Scientist: The target is exopolyphosphatase from Knoellia subterranea: MLPGPTRATTEFVRGTAAVEAARSVDVGCVRISERHLTADPPTAEQIAAATADINAAIDEAASIVDLSGIATVVGLAGSITTITAQALDLTAYEPDRIHLAKLSPEAHRESALALLHATTTERAALGYMHPGRVDVIGAGALVWHEVLGRVLESSPDAQVVTSEHDILDGIALSCAE

The starting antibody Fv, with its heavy chain (HC) and light chain (LC) each numbered sequentially: VH: QVQLVQSGAEVKKPGSSVKVSCKASGGGTWSIYISWVRQAPGQGLEWMGWILMSLRAINYAQKFQGRVIITADESSNTAYMELNSLKSEDTAVYYCAKIKIVAERGPEPVYHIYLDIWGQGTMVTVSS VL: DIVLTQTPLSLPVSLGDQASISCRSSQSLLNSGGDNLLHWYLQKPGQSPKLLIYKATNLESGVPDRFSGSGSGTDFTLKISRVEAEDLGVYFCSQTLNLPDMTFGAGTKLELK

Predicted structure:
Amino acid sequence: MLPGPTRATTEFVRGTAAVEAARSVDVGCVRISERHLTADPPTAEQIAAATADINAAIDEAASIVDLSGIATVVGLAGSITTITAQALDLTAYEPDRIHLAKLSPEAHRESALALLHATTTERAALGYMHPGRVDVIGAGALVWHEVLGRVLESSPDAQVVTSEHDILDGIALSCAE
Amino acid sequence: QVQLVQSGAEVKKPGSSVKVSCKASGGGTWSIYISWVRQAPGQGLEWMGWILMSLRAINYAQKFQGRVIITADESSNTAYMELNSLKSEDTAVYYCAKIKIVAERGPEPVYHIYLDIWGQGTMVTVSS
Amino acid sequence: DIVLTQTPLSLPVSLGDQASISCRSSQSLLNSGGDNLLHWYLQKPGQSPKLLIYKATNLESGVPDRFSGSGSGTDFTLKISRVEAEDLGVYFCSQTLNLPDMTFGAGTKLELK
């Protein structure tokens, strides 16, 4: 449940019944937070620099994991479950409501932006927010926001689903069958 | 390729406000970052501020802090620059320009910013 | 505050001449990664500025190879090997080392004699 001190990467996995392509890139929430998002709340300059770093990493992943033809984007554990709780306007952490929640990309984006721009005090006041995630959720939200934007450029009709069943901090891309 | 199309010329009285639009087309809607730059007649270029539209991250040049408001409407992929308390010295062509940001990944973050695509410009004339 | 000084402010030429435009910075524009954050723009009469050269030496896509950029640190030069009519206009240098602020030189007007 907690982001570990070694969460430095994000996994991209594409497939249907089996993995067709996968790539791990160096844009985990801890690494981006430590490298760029050091102010509280993050400044516009820090967000711009972090976003450029994140998009360079997404370009690397996209050279291996095709972002087109995606029917469903599955957000796995970590920051994405917190973003989902924000989008559902929850007052406490409710795994039964978060698991397999389908929300519009717009709802995910708005919730990600809210968490990105929030102070650590505002984040800590959220009933679903784990104390260990307060410092890194801004970076996780920014990564998710940018990944969704890139996938939806190539796959505009993709649905977004949140999964509680954590195998890795990752993003699974299910192709149309 | 991204194209930037700005709103038409305006004539304003001192003390009033102007709001210039900049609509982006082509390229991805989630990644467009806009800078605002003005040019008084016969003068050089003066940066006013920038917005990262999808991230709602905004910076203002210190000279314009308190007089300029930069906003975006993501649904229409349009950025706006509003300049308040206009003076005759604000007579200028106002440009929007796309920011290109390139980050070099490594142990210390290094990034580069420049303006790769410019709108056609909007003439704002402030006269009594 | 970084100040960019362009010389000359006006450069009269004949078509086919080589042209050379200088931009001097009050501080080094070399970043920690070894790149010079100095860029060149051309504003043709009645048009918006257009990026020609980024990071001192790199031609933007679609820019003819008669344009070249050189220099490092505080002293930068834009050269045109053979001036053509479409090259006339005002050339601006710009720096982006100390974000969020961008600054521009005062411009060099390339015009016919």
């Amino acid at each position: 449940m907690l982001p570990g001190p070694t969460r430095a990467t994000t996994e991209f996995v594409r497939g249907t019944a089996a993995v067709e392509a996968a790539r791990s890139v160096d844009v985990g929430c801890v690494r981006i937070s430590e490298r760029h998002l050091t102010a509280d709340p993050p400044t516009a300059e820090q967000i711009a620099a972090a976003t450029a770093d994140i998009n360079a990493a997404i370009d690397e992943a996209a050279s291996i994991v095709d972002l087109s033809g995606i029917a469903t984007v599955v957000g796995l554990a970590g920051s994405i479950t917190t973003i989902t709780a924000q989008a559902l306007d929850l007052t406490a952490y409710e795994p039964d409501r978060i698991h397999l929640a389908k929300l519009s990309p717009e709802a995910h984006r708005e919730s990600a932006l809210a968490l990105l721009h929030a102070t650590t005090t505002e984040r800590a006041a959220l009933g679903y927010m784990h104390p260990g995630r307060v410092d890194v959720i801004g970076a996780g939200a920014l990564v998710w926001h940018e990944v969704l934007g890139r996938v939806l450029e190539s796959s505009p009709d993709a649905q977004v689903v949140t999964s509680e069943h954590d195998i890795l901090d990752g993003i699974a891309l299910s192709c149309a069958e | 390729q991204v194209q930037l199309v700005q709103s038409g010329a305006e004539v304003k009285k001192p003390g009033s406000s102007v709001k210039v639009s900049c609509k982006a087309s082509g390229g991805g809607t989630w990644s467009i970052y806009i800078s605002w730059v003005r040019q008084a007649p016969g003068q050089g270029l003066e940066w006013m501020g920038w917005i990262l539209m999808s991230l709602r991250a905004i910076n203002y040049a210190q000279k314009f802090q308190g007089r300029v408001i930069i906003t975006a409407d993501e649904s229409s992929n349009t950025a706006y620059m509003e300049l308040n308390s206009l003076k005759s010295e604000d007579t200028a062509v106002y440009y929007c320009a796309k920011i290109k940001i390139v980050a070099e990944r490594g142990p210390e973050p290094v990034y580069h910013i420049y303006l790769d695509i410019w709108g056609q410009g909007t003439m704002v004339t402030v006269s009594s | 505050d970084i100040v960019l000084t362009q010389t000359p402010l006006s450069l009269p030429v004949s078509l086919g001449d080589q042209a050379s435009i200088s931009c001097r910075s009050s501080q080094s524009l070399l970043n920690s990664g070894g790149d010079n954050l100095l860029h060149w723009y051309l504003q043709k009469p009645g048009q918006s500025p257009k990026l020609l050269i980024y990071k001192a030496t790199n031609l933007e896509s679609g820019v003819p190879d008669r344009f070249s950029g050189s220099g490092s640190g505080t002293d930068f030069t834009l050269k045109i090997s053979r001036v053509e009519a479409e090259d006339l206009g005002v050339y601006f240098c710009s720096q982006t080392l100390n974000l969020p602020d961008m600054t521009f030189g005062a411009g060099t007007k390339l015009e016919l004699k």

Colleague: Every structure and binding effect we discuss is predicted, not measured.

Scientist: The first trial changes HC W to H at position 50 and L to F at 55. W50 rests on target E45 and A48. L55 nestles among target I47, T51, L142 and H145, its backbone hydrogen-bonding to H117. Is this bad news for binding?

Colleague: Yes, predicted binding suffers, and no reliable pose emerges. Histidine may cover too little surface, or phenylalanine may crowd the leucine's niche. The starting design remains the template.

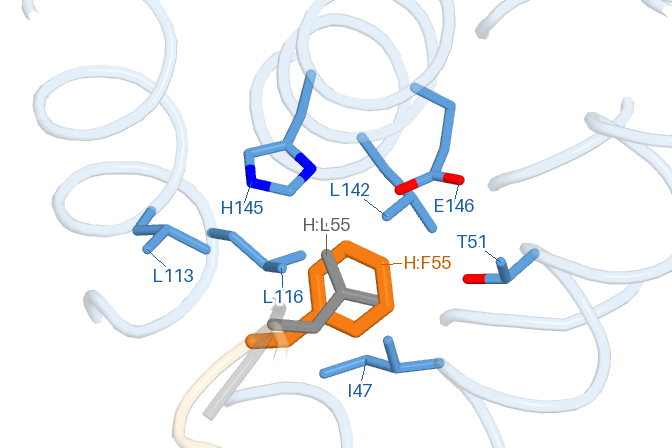
HC L55F near target I47, T51, L142 and H145, with the old side chain gray, the new one orange and target residues blue. Only one of the repeated predictions is pictured each time, with dashes for its possible hydrogen bonds; the description keeps to bonds found in a majority of the models.

Scientist: Next, HC W to Y at position 30 and R to Y at 105. W30 lies against target R109, G149 and E153, while R105 forms salt bridges with target D26, D53 and E60. Does the pair bind better?

Colleague: No, it is predicted to bind worse, with no trustworthy placement. Losing a positive charge among those acids could hurt, but this trial cannot separate the changes.

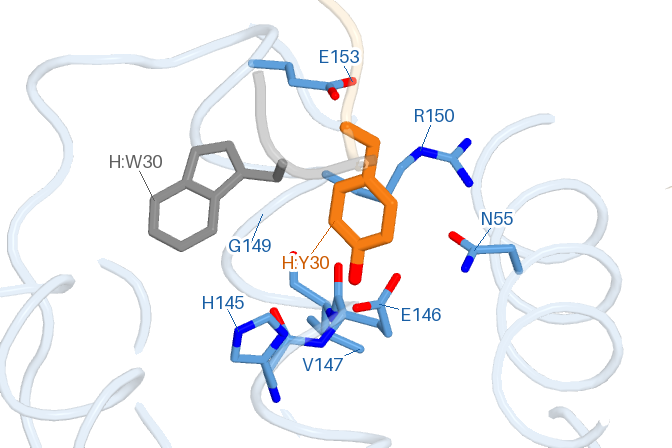
HC W30Y, laid onto the earlier design's pose, near target H145, E146, G149 and E153.

Scientist: Could HC W to Y at position 30 alone, against that same patch, give a tighter hold?

Colleague: Yes, a far tighter predicted hold. Y30 keeps those neighbors, adds target L152 and hydrogen-bonds to target R109. A smaller ring with a hydroxyl seems to suit this partly polar surface, which points to Y105 as the previous problem. This becomes the template.

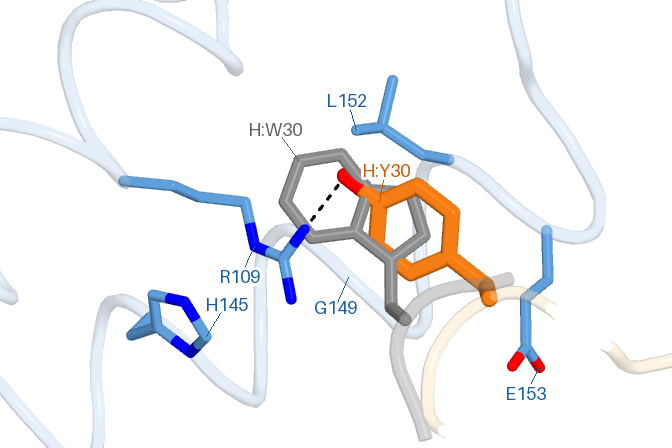
HC W30Y with target R109, H145, G149, L152 and E153.

Scientist: Now HC G to R at position 28 and Y to I at 33. G28 has no lasting contact, and Y33 only grazes target T51 and E146. Is binding tightened or loosened?

Colleague: Tightened, by the look of the prediction. R28 forms salt bridges with target D59 and E153, despite target R150 nearby, and I33 brushes target A48. HC Y30 gains hydrogen bonds to target E146 and the H145 backbone. Charge pairing plausibly helps, though neither change is isolated. Both enter the template.

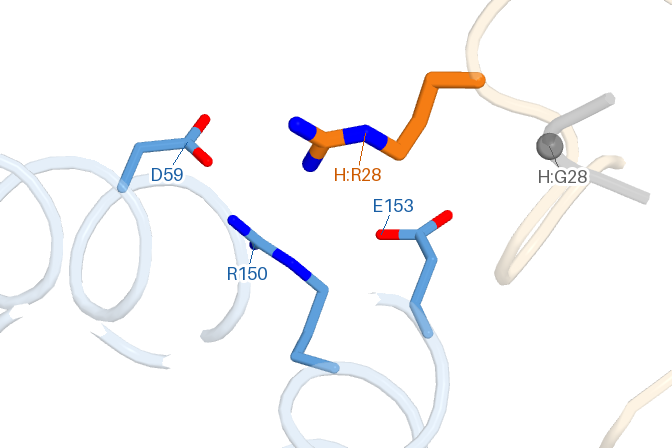
HC G28R with target D59, R150 and E153.

Scientist: HC A103 sits at the fringe of target H36 and A49. Does A to V at position 103 lose affinity?

Colleague: No, predicted affinity is preserved. Valine settles against target A52 and D53, but HC I101 loses target A49, perhaps an even trade. The template stays.

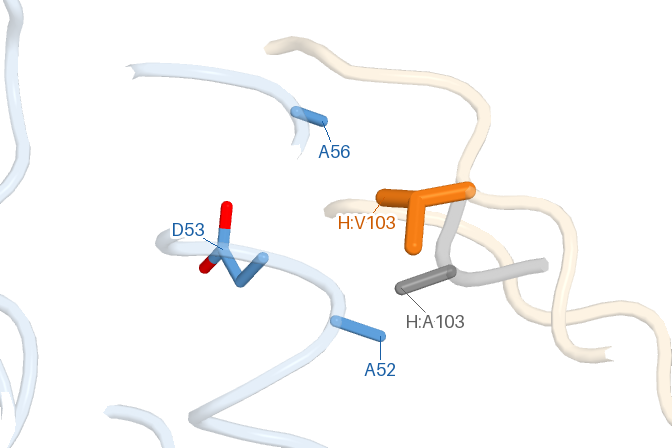
HC A103V near target A52, D53 and A56, with the old binder laid onto the new pose.

Scientist: Take HC L to R at position 55, where leucine meets target I47, T51, L113, L142 and H145. The consequence?

Colleague: Decline. The predicted drop is large, leaving no dependable pose. This largely hydrophobic pocket probably cannot accommodate a long, charged side chain. Leucine stays.

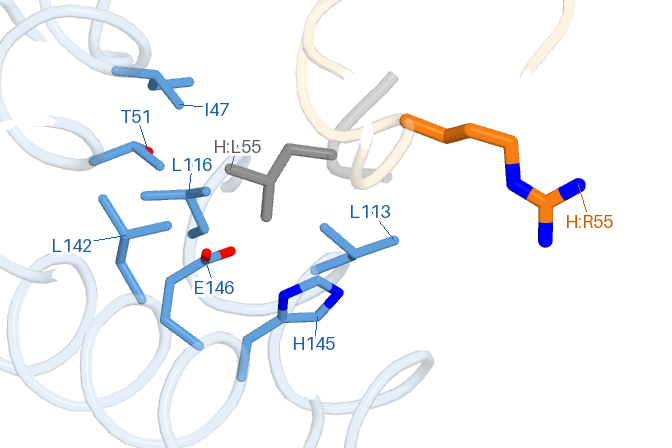
HC L55R among target I47, T51, L113, L142 and H145.

Scientist: How about HC A to V at position 57 and I to L at 58? A57 contacts target A44 and I47, and I58 skims A44. Bad news for binding?

Colleague: No, the predicted news is neutral. Both replacements keep the same partners, so the extra bulk at 57 seems to find nothing new to cover. Neither is kept.

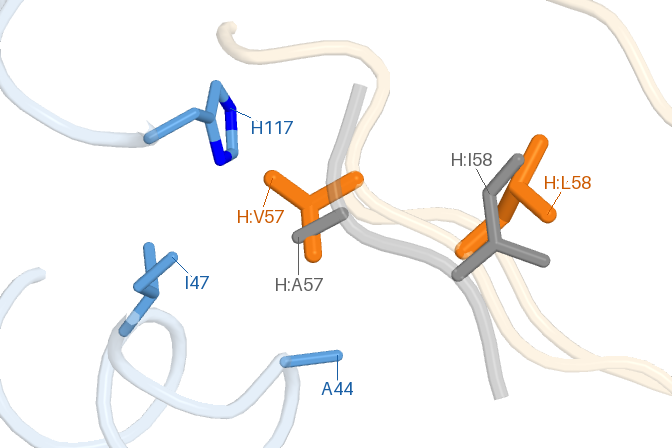
HC A57V and I58L near target A44, I47 and H117.

Scientist: Then HC Y to G at position 30 and P to R at 109. Y30 hydrogen-bonds to target R109, H145 and E146 and lies over G149 and R150. P109 leans on target R35 and H36. Does that improve binding?

Colleague: No, computed binding is worse. G30 hardly reaches target E153, and the new HC arginine sits against target R35. Losing the ring and placing like charges together could each cost something. The template is unchanged.

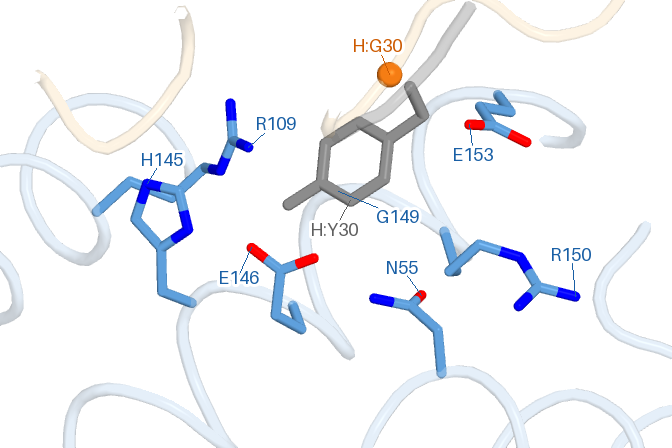
HC Y30G near target R109, H145, E146, G149, R150 and E153.

Scientist: This trial changes HC S to G at position 31, L to F at 55 and A to T at 103. S31 hydrogen-bonds to target E146, L55 fills its pocket, and A103 grazes target H36 and A49. Could the hold tighten?

Colleague: No, the modelled hold is far looser, without a credible pose. Both variants carrying F55 fare poorly, suggesting that shape matters there, although the missing serine hydroxyl or the threonine could contribute. None carries forward.

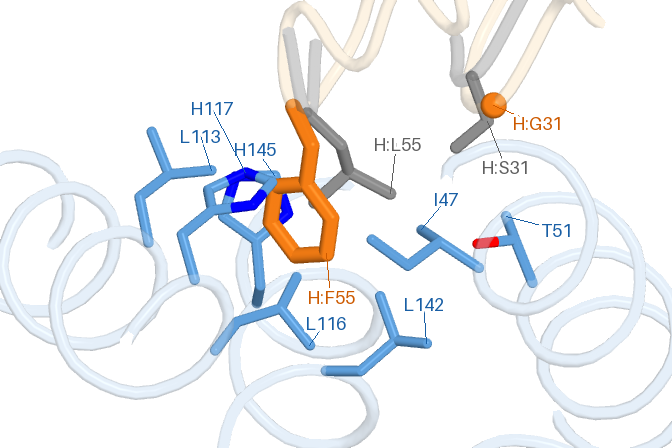
HC L55F and S31G, with target I47, T51, L113, H117, L142 and H145.

Scientist: Consider HC R to K at position 28 and I to V at 33. R28 pairs with target D59 and E153, and I33 lightly touches target A48. Tightened or loosened?

Colleague: Loosened, the prediction suggests. K28 makes neither salt bridge, V33 still brushes A48, and HC Y30 loses its bonds to target H145 and E146. Arginine's reach and broad charged tip may matter, though valine could share the blame. The template stands.

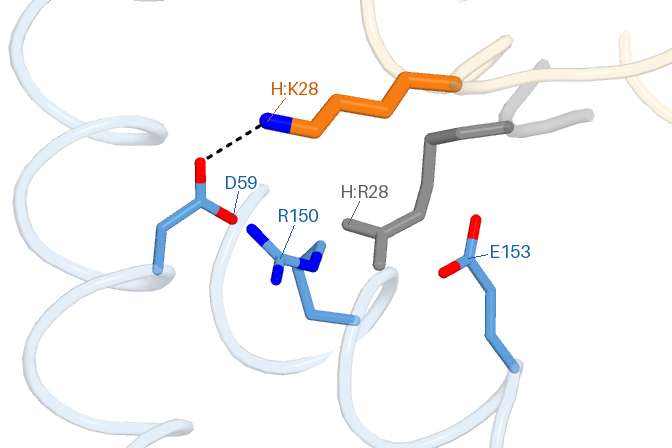
HC R28K with target D59, R150 and E153.

Scientist: Now HC A to V at position 103, HC P to M at 109 and LC P to S at 100. A103 borders target H36 and A49, P109 rests on target R35 and H36, and P100 just reaches target E45. Is affinity lost?

Colleague: No, predicted affinity rises. V103 contacts target A52, and M109 stretches across target R35 and D53. LC S100 and the LC L99 backbone both hydrogen-bond to target E45, while HC N59 lets go of it. Valine alone was neutral, so the gain likely involves methionine's flexible reach, serine's hydroxyl or both. All three join the template.

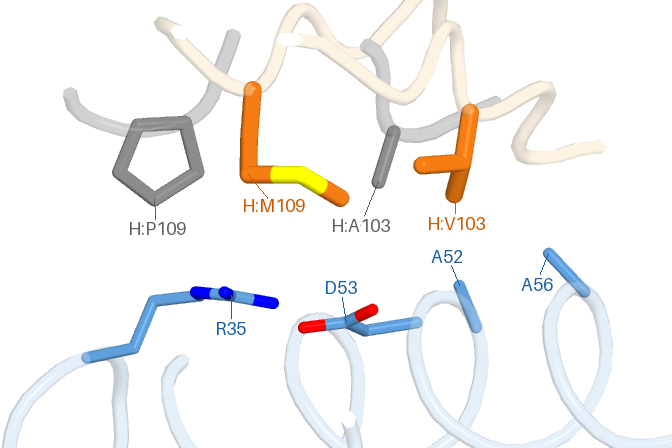
HC A103V and P109M near target R35, A52, D53 and A56, with the old binder laid onto the new pose.

Scientist: Next come HC S to L at position 31, HC I to V at 33 and LC L to E at 99. S31 bonds to target E146, I33 skims target A48, and L99 holds target E45 through packing and its backbone. A verdict on the result?

Colleague: Decline, and a steep one in the prediction. L31 meets target T51 and N55 but gives up the E146 bond, while V33 and E99 make no stable contact. Glutamate may be repelled by target E45, though the causes are entangled. We keep the template.

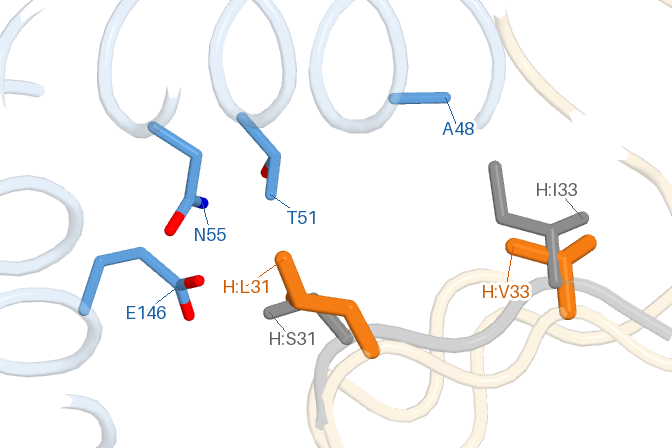
HC S31L and I33V near target A48, T51, N55 and E146.

Scientist: What about HC R to H at position 105 and LC N to S at 98? R105 forms a salt bridge with target D53 and bonds to the D26 and D53 backbones, close to target R35. N98 grazes target E45. Bad news?

Colleague: No, neutral news in the model. H105 hydrogen-bonds to D53, and S98 remains peripheral. Histidine may offset the lost salt bridge by easing repulsion from R35. Neither is adopted.

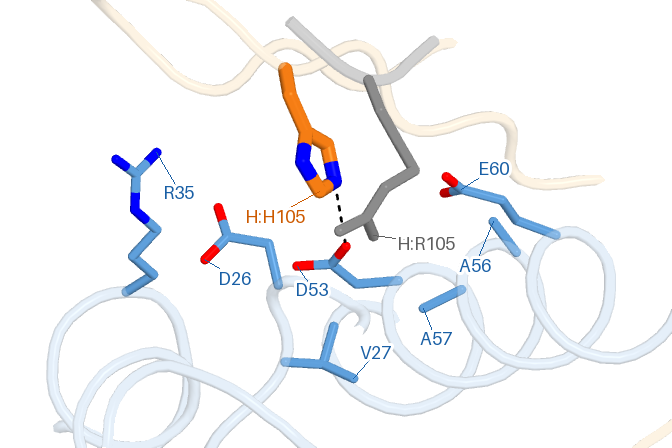
HC R105H near target D26, R35, D53, A57 and E60.

Scientist: And LC N to S at position 98 alone, at the edge of target E45? Does it bind better?

Colleague: No, predicted binding stays about the same. Serine hardly engages E45 either. HC R105 gains a salt bridge to target D26, which this local change does not readily explain. The template stays.

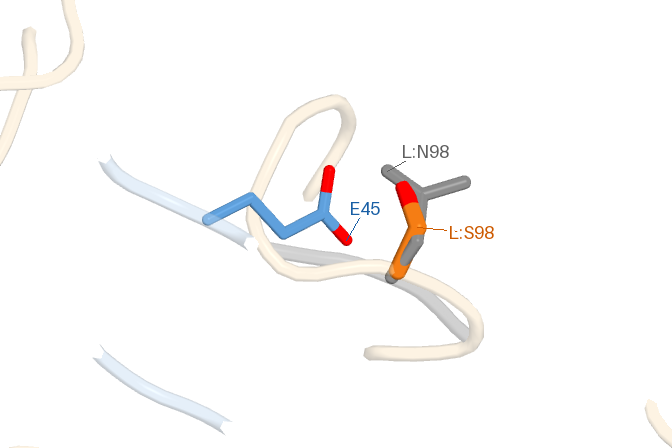
LC N98S beside target E45.

Scientist: Which design is best overall?

Colleague: The template carrying HC R28, Y30, I33, V103 and M109 with LC S100. It has a confidently modelled interface and far better predicted binding than the start: VH: QVQLVQSGAEVKKPGSSVKVSCKASGGRTYSIIISWVRQAPGQGLEWMGWILMSLRAINYAQKFQGRVIITADESSNTAYMELNSLKSEDTAVYYCAKIKIVVERGPEMVYHIYLDIWGQGTMVTVSS VL: DIVLTQTPLSLPVSLGDQASISCRSSQSLLNSGGDNLLHWYLQKPGQSPKLLIYKATNLESGVPDRFSGSGSGTDFTLKISRVEAEDLGVYFCSQTLNLSDMTFGAGTKLELK

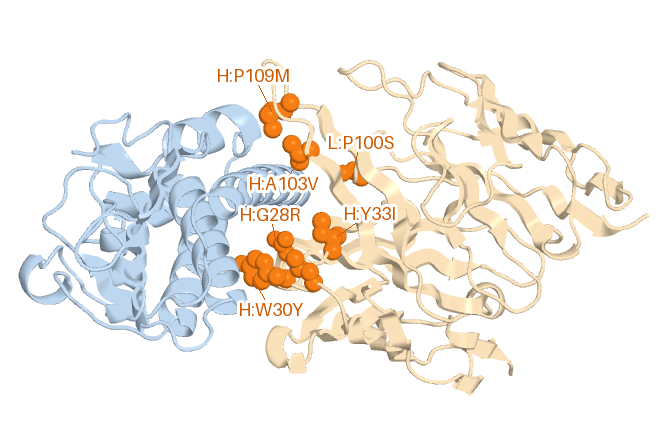
The final complex, with the target pale blue, the binder pale orange and side chains that differ from the start as orange spheres.

Scientist: So what does this target want from a binder?

Colleague: The predictions favor leucine at HC 55 in the pocket around target I47, L113 and L142, with HC W50, L52 and I101 covering the helix around target A48. They favor tyrosine at HC 30, the clearest single gain, and serine at HC 31, both bonding to target E146.

Around that core, the best design places arginines at HC 28, 56 and 105 against target D59, E110 and D53, and HC E74 against target R109, though histidine also serves at 105. Methionine at HC 109 and serine at LC 100 are favored as part of a combination.

Above all, avoid arginine at HC 55. On evidence from combined changes, also be wary of phenylalanine there, lysine at HC 28, glycine at HC 30, tyrosine at HC 105, losing the HC 31 hydroxyl, and adding like charges beside target R35 or E45.